Engineer: What surface does this antibody Fv cover?

Analyst: A face of the TIGR03067 domain-containing protein from Gemmataceae, where strands bearing hydrophobic side chains are bordered by loops rich in charged residues. Every structure and outcome here is computed, with effects drawn from comparing predicted interfaces, and nothing is measured.

Engineer: The target sequence is: MTPIAYALSVLFTLAALTAEPDSELTEFQGVWVIAEASLAGRDHLDDFKGMTLTVTDSKYQIDFKENSDKGALKIDATKKPKQIDLTTSRAGPFKGRTLPGIYEFKGGTVVLCLNSEKPDRPSAFEAKEKTPIMLLTFRREKK

The starting heavy and light chains are: VH: QVQLVQSGAEVKKPGSSVKVSCKASGGSDDSPVIHWVRQAPGQGLEWIGRIETKSGNTNYNQKFKGRATITADKSTSTAYMELSSLRSEDTAVYYCARFDFQNLRLKDYWGQGTLVTVSS VL: QIQLTQSPSSLSASVGDRVTITCSASSSVSFVYWYQQKPGKAPKAWIYYTYNLLSGVPSRFSGSGSGTDYTLTISSLQPEDFATYYCQQEYNYLWTFGGGTKVEIK

The predicted pose of the binder on its target:
Amino acid sequence: MTPIAYALSVLFTLAALTAEPDSELTEFQGVWVIAEASLAGRDHLDDFKGMTLTVTDSKYQIDFKENSDKGALKIDATKKPKQIDLTTSRAGPFKGRTLPGIYEFKGGTVVLCLNSEKPDRPSAFEAKEKTPIMLLTFRREKK
Amino acid sequence: QVQLVQSGAEVKKPGSSVKVSCKASGGSDDSPVIHWVRQAPGQGLEWIGRIETKSGNTNYNQKFKGRATITADKSTSTAYMELSSLRSEDTAVYYCARFDFQNLRLKDYWGQGTLVTVSS
Amino acid sequence: QIQLTQSPSSLSASVGDRVTITCSASSSVSFVYWYQQKPGKAPKAWIYYTYNLLSGVPSRFSGSGSGTDYTLTISSLQPEDFATYYCQQEYNYLWTFGGGTKVEIK
Repeated sequence: MTPIAYALSVLFTLAALTAEPDSELTEFQGVWVIAEASLAGRDHLDDFKGMTLTVTDSKYQIDFKENSDKGALKIDATKKPKQIDLTTSRAGPFKGRTLPGIYEFKGGTVVLCLNSEKPDRPSAFEAKEKTPIMLLTFRREKK
Repeated sequence: QVQLVQSGAEVKKPGSSVKVSCKASGGSDDSPVIHWVRQAPGQGLEWIGRIETKSGNTNYNQKFKGRATITADKSTSTAYMELSSLRSEDTAVYYCARFDFQNLRLKDYWGQGTLVTVSS
Repeated sequence: QIQLTQSPSSLSASVGDRVTITCSASSSVSFVYWYQQKPGKAPKAWIYYTYNLLSGVPSRFSGSGSGTDYTLTISSLQPEDFATYYCQQEYNYLWTFGGGTKVEIK
């Protein structure tokens, strides 16, 4: 009985750590406006001008010109770098596909580094040449 | 799963008008942007204009301003391009196209094309 | 209005050759799109934002450039690459296409 009781205690502790905290997801809540964009090592902000990211609970919506995308936002703040997945629920050929990425909050901004084409999660905040990595910085919308 | 199906080929006389339809099927109830592009036989692609089906806002290539009219009917998921005062040089295949930016990826959908022949 | 000039207008090459197609803008642009079109078919987007391959585009294709000068490169030409390639830019919702480059396989 002792080994089983210890194992249950360890599992409960790990579950509690993985269930802690909604503080990062709480920080994501609200409307974010694109402020920087880098693709293939080059500045592309003008291509994304006016893009917004809206987070409500564990859902995202991206609005860009007349296009809108939405789906599930999942984060893992226990990883280094912290991980984010955007899984689109919008009808179309990409429904159910996930953009794997990493994120970091910096003084009223959030930086997302996402792999737009492959399941490989980026390991650094860099949009290297000849990669499908998108490095996007969003600022909170001022009221 | 989204498909754009265009109306059939047309033969027109100079000075008349043509209206080409582009019906979306298999898609969700959204409000895409629809582009119209033509290609004369043996020639390159030429942009005619676009419509934002949500707002009804249009933008046109200046070459076609005054002759081209792009409209949409959301209840039937159909976009239209009408070209008036037809000339022989308007003989072309006319395409409709839709571009989705979903999951930060681009996906394009094109109609099968509509041949419009203008001959006297 | 920004004009795009493609060069060459046509070319013939052997399987395995490296092919380079150029697109020159009349004034600086931020990026171009590239399209592939096969005879009797509608165009397909091939490269977006200058460098990024659409899904399913073979890795032998690459895009490069900035400012006024852009290129599409096929590192080792294959028989299925026989097509016409167009560059395109968008500014204030207005599109401009290049004149196209027809690639023929010997």

Numbering runs sequentially along each chain, with no antibody scheme. What happens when light Tyr51, in CDR-L2, changes to Pro?

Analyst: The design is less likely to bind, by the model. Tyr51 rests against target Ala40 and Arg42 and hydrogen-bonds to the arginine. The variant cannot be placed reliably, but proline lacks that hydroxyl and may also distort the loop.

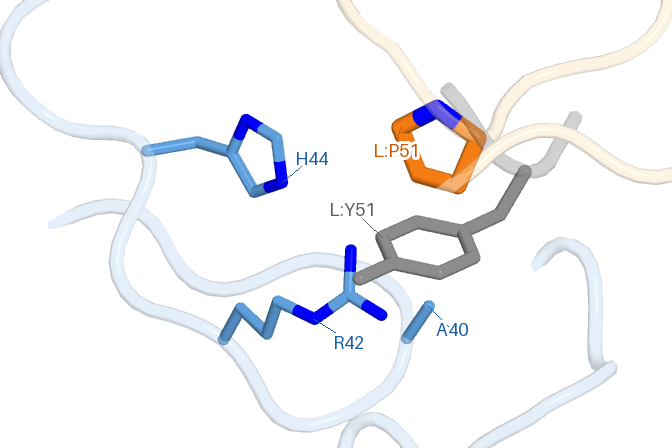
Light Tyr51 to Pro, with the old side chain gray, the new one orange, and target Ala40, Arg42 and His44 blue. In every panel, a dashed line is a polar contact in that particular model; a bond that most other predictions lack is treated as absent in the text.

Engineer: And light Phe31 to Tyr, in CDR-L1?

Analyst: Predicted binding is about as likely as before. Contact with target Asp47 gives way to a hydrogen bond with target Lys65, perhaps an even trade. The change is not kept.

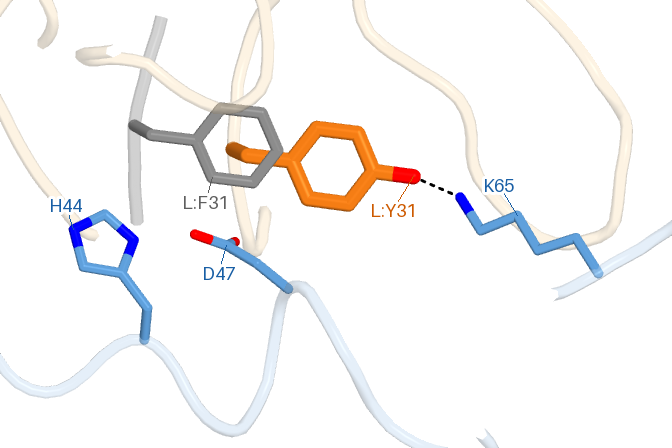
Light Phe31 to Tyr, with target His44, Asp47 and Lys65.

Engineer: What about heavy Glu52 to Met in CDR-H2, together with heavy Asp100 to Lys in CDR-H3?

Analyst: The model makes that pair less likely to bind and offers no dependable structure. Methionine removes a negative charge near target Glu66, but lysine puts a positive one where Asp100 grazes target Arg90. Repulsion there is plausible, though neither change is isolated.

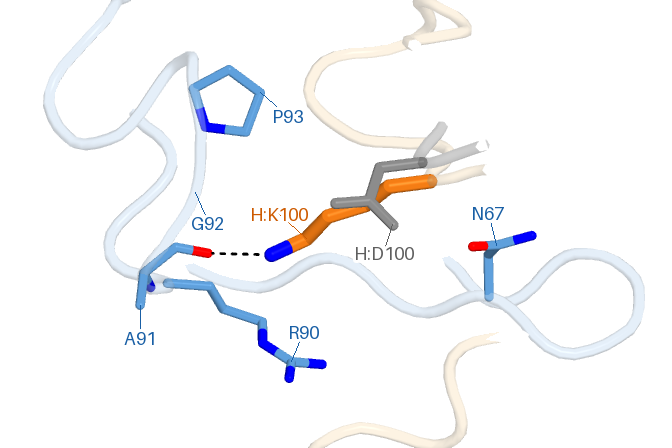
Heavy Asp100 to Lys, with target Asn67, Arg90 and Pro93.

Engineer: Heavy Arg105 to Tyr, also in CDR-H3?

Analyst: Less likely to bind, by the model. Despite the nearby positive charge of target Arg97, the arginine lies along target Phe94, Ser116 and Glu117 and hydrogen-bonds to the Ser116 backbone. Tyrosine's placement is uncertain; a rigid ring may not reproduce that reach.

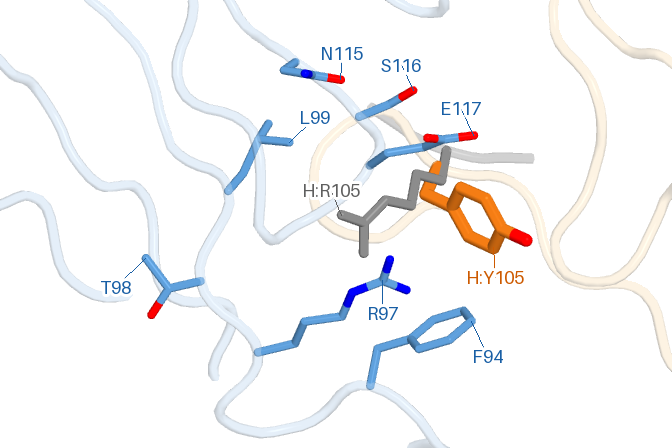
Heavy Arg105 to Tyr, with target Phe94, Arg97, Ser116 and Glu117.

Engineer: Suppose heavy Arg105 to Met comes with heavy Lys54 to Tyr, in CDR-H2.

Analyst: Binding is again predicted to be less likely, with no trustworthy arrangement. Lys54 has no consistent target partner to lose. Both replacements of Arg105 remove its charged, hydrogen-bonding tip, which may matter, but this trial cannot apportion the blame.

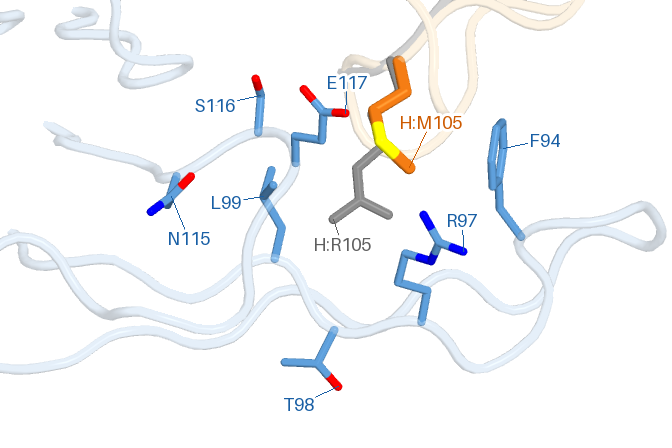
Heavy Arg105 to Met, with target Phe94, Arg97, Ser116 and Glu117.

Engineer: How does heavy Lys107 to Leu fare, in CDR-H3?

Analyst: It is far more likely to bind, by the model, and replaces the start as the best design so far. Both side chains touch target Pro93 and Phe94, but leucine presumably suits those nonpolar rings without bringing a charge. Elsewhere, light Ser30 gains a hydrogen bond to target Asp47, while heavy Tyr109 leaves Pro93.

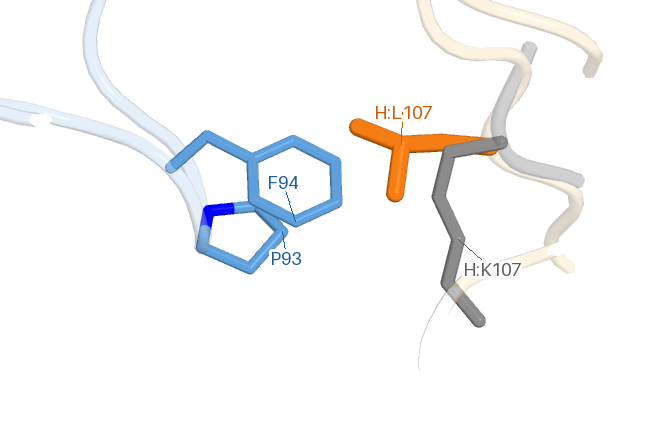
Heavy Lys107 to Leu, with target Pro93 and Phe94.

Engineer: From there, heavy Leu107 to Val?

Analyst: That lowers the modelled likelihood of binding, so leucine stays. Valine still meets target Pro93 and Phe94, but being shorter it may cover them less well. Heavy Gln102 also loses its hydrogen bond to the Phe94 backbone.

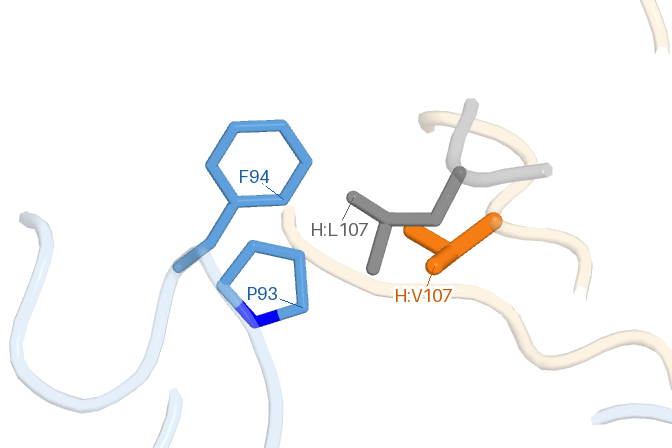
Heavy Leu107 to Val, with target Pro93 and Phe94.

Engineer: What does light Ser55 to Ile do, in CDR-L2?

Analyst: It leaves the design less likely to bind, by the model. Either residue touches target Phe94, but the antibody shifts, and light Ser30 loses its hydrogen bond to target Asp47. The added bulk may not fit the earlier orientation.

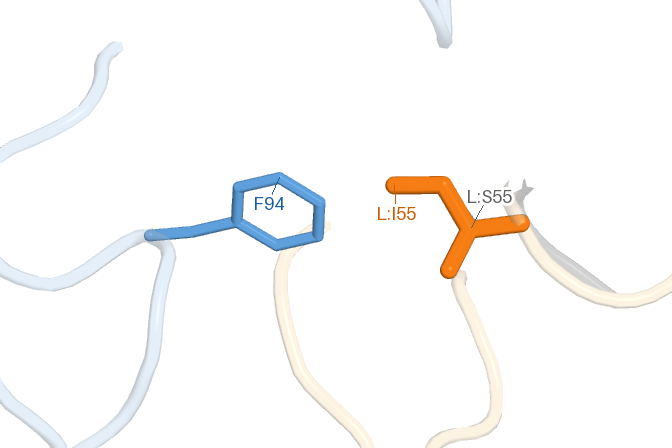
Light Ser55 to Ile beside target Phe94, with the old binder laid onto the new pose.

Engineer: And light Phe31 to Ser?

Analyst: The model finds this more likely to bind, and it is carried forward. The ring's contacts with target Leu39, His44, Asp47 and Phe48 give way to a hydrogen bond with Asp47. Light Tyr49 also settles against Asp47, suggesting that a small polar residue lets this edge fit better.

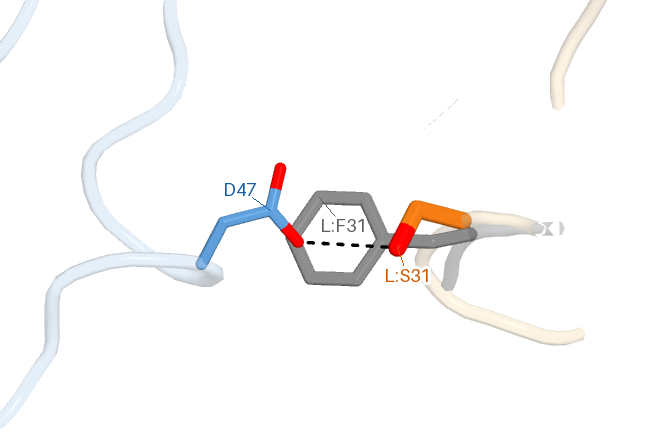
Light Phe31 to Ser beside target Asp47, with the old binder laid onto the new pose.

Engineer: Heavy Leu104 to Val, in the middle of CDR-H3?

Analyst: Binding becomes far less likely, by the model. Leucine reaches target Ile62, Leu99, Met134 and Leu136 on the strands. Valine keeps only Met134 of these and picks up target Phe48, probably leaving the hydrophobic patch underfilled.

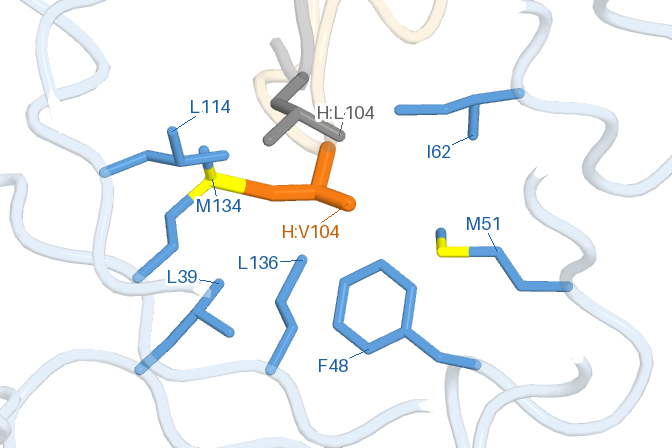
Heavy Leu104 to Val, with target Phe48, Ile62, Met134 and Leu136.

Engineer: What about heavy Glu52 to Asn with heavy Gln102 to Val?

Analyst: Together they make the design far more likely to bind, by the model, giving a new best design so far. Asn52 hydrogen-bonds to target Glu66, where glutamate set like charges together. In CDR-H3, Val102 gives up glutamine's hydrogen bonds but still nestles against target Thr88, Arg90 and Phe94. Relieved repulsion and a compact nonpolar fit could both help; neither can take the credit alone.

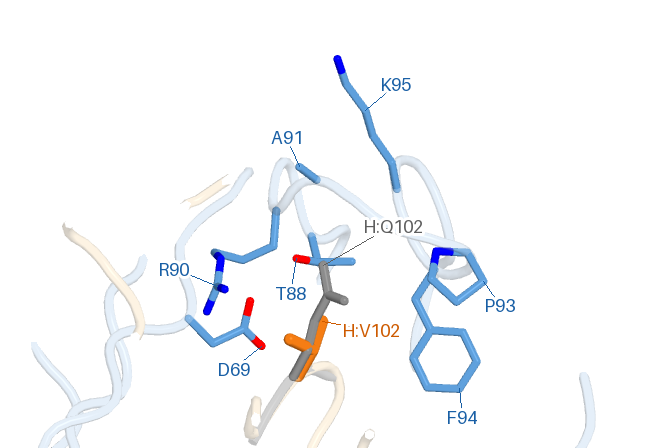
Heavy Gln102 to Val, with target Thr88, Arg90 and Phe94.

Engineer: Heavy Ser31 to Asn, in CDR-H1?

Analyst: The predicted chance of binding hardly moves, and serine stays. Its hydrogen bonds to target Asn67 and Arg90 are replaced by simple contact with Asn67, so they may contribute little.

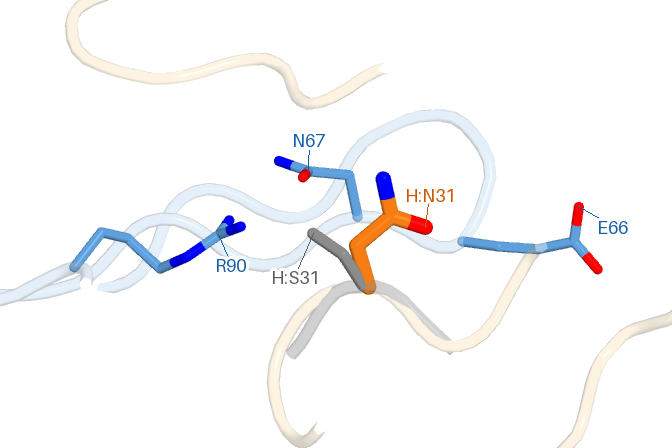
Heavy Ser31 to Asn, with target Glu66, Asn67 and Arg90.

Engineer: And light Tyr48 to Phe, in the framework?

Analyst: About as likely to bind, by the model, and not kept. Tyrosine only brushes target Met134 and phenylalanine makes no lasting contact, so the hydroxyl seems dispensable.

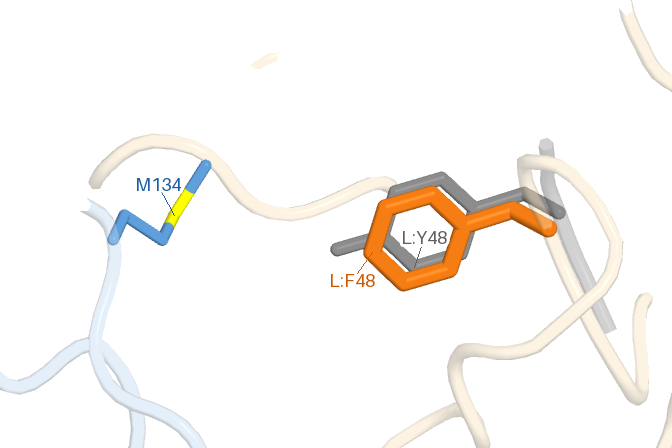
Light Tyr48 to Phe, with target Met134.

Engineer: How about heavy Gly27 to Trp, in CDR-H1, with heavy Val102 to Tyr?

Analyst: By the model, that is less likely to bind than the best design so far. Gly27 skims target Arg90 and Ala91, whereas tryptophan finds no stable partner. Tyr102 adds hydrogen bonds to the target backbone at Arg90, Phe94 and Lys95, yet heavy Ser31 and Phe99 lose theirs to target Arg90 and Asn67, respectively. Either bulky residue might displace its neighbors.

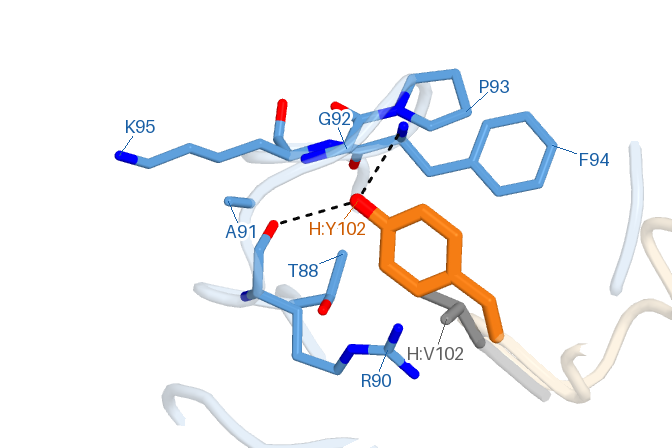
Heavy Val102 to Tyr, with target Thr88, Arg90, Phe94 and Lys95.

Engineer: Heavy Asn103 to Leu, in CDR-H3?

Analyst: The modelled likelihood of binding is essentially unchanged, so asparagine remains. Leucine trades target Phe94 for Leu86 and Arg97. Both residues hydrogen-bond to target Asp69 through their backbone, which may explain the tolerance.

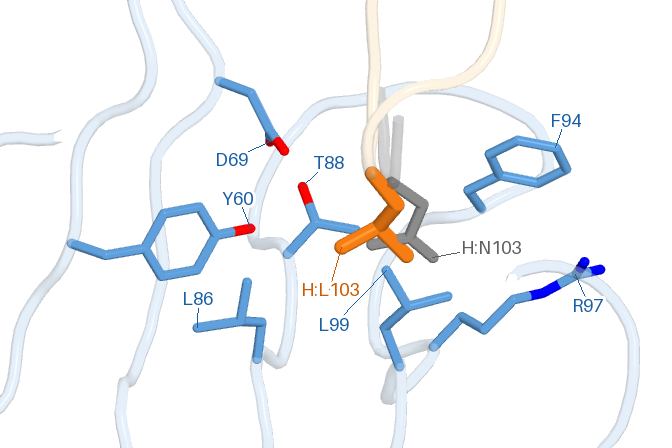
Heavy Asn103 to Leu, with target Asp69, Leu86, Phe94 and Arg97.

Engineer: Which design is best overall?

Analyst: The one combining heavy Glu52 to Asn, Gln102 to Val and Lys107 to Leu with light Phe31 to Ser. The model rates it far more likely to bind than the start and is confident of its interface.

Its sequence is: VH: QVQLVQSGAEVKKPGSSVKVSCKASGGSDDSPVIHWVRQAPGQGLEWIGRINTKSGNTNYNQKFKGRATITADKSTSTAYMELSSLRSEDTAVYYCARFDFVNLRLLDYWGQGTLVTVSS VL: QIQLTQSPSSLSASVGDRVTITCSASSSVSSVYWYQQKPGKAPKAWIYYTYNLLSGVPSRFSGSGSGTDYTLTISSLQPEDFATYYCQQEYNYLWTFGGGTKVEIK

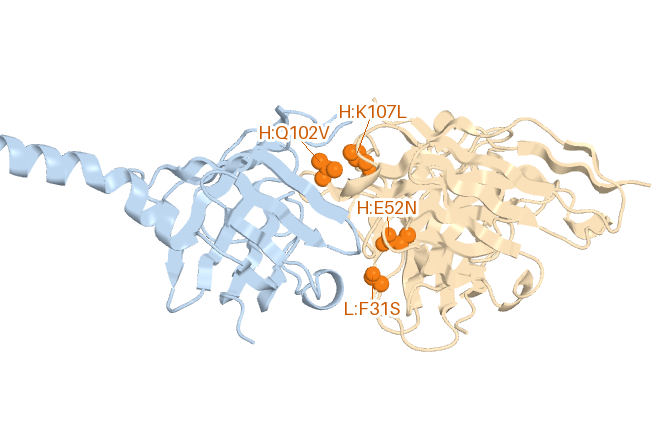
The whole complex, with the target pale blue, the binder pale orange, and side chains that differ from the start as orange spheres.

Engineer: So what does this target want from a binder?

Analyst: The predictions favor a heavy CDR-H3 with well-sized nonpolar side chains: Leu104 on target Leu99, Met134 and Leu136, and Leu107 on target Pro93 and Phe94. Heavy Phe101 also sits against target Met51 and Phe64, though no trial varies it. Arginine is preferred at heavy 105, and heavy Val102 and Asn52 are favored as a pair, the latter offering target Glu66 a neutral hydrogen-bond partner. On the light chain, the predictions favor a small polar Ser31 at target Asp47 and Tyr51 against target Arg42.

They argue against shortening either leucine to valine, proline at light 51 and isoleucine at light 55. More tentatively, they discourage like charges beside target Glu66 or Arg90, and large rings at heavy 27 and 102 together.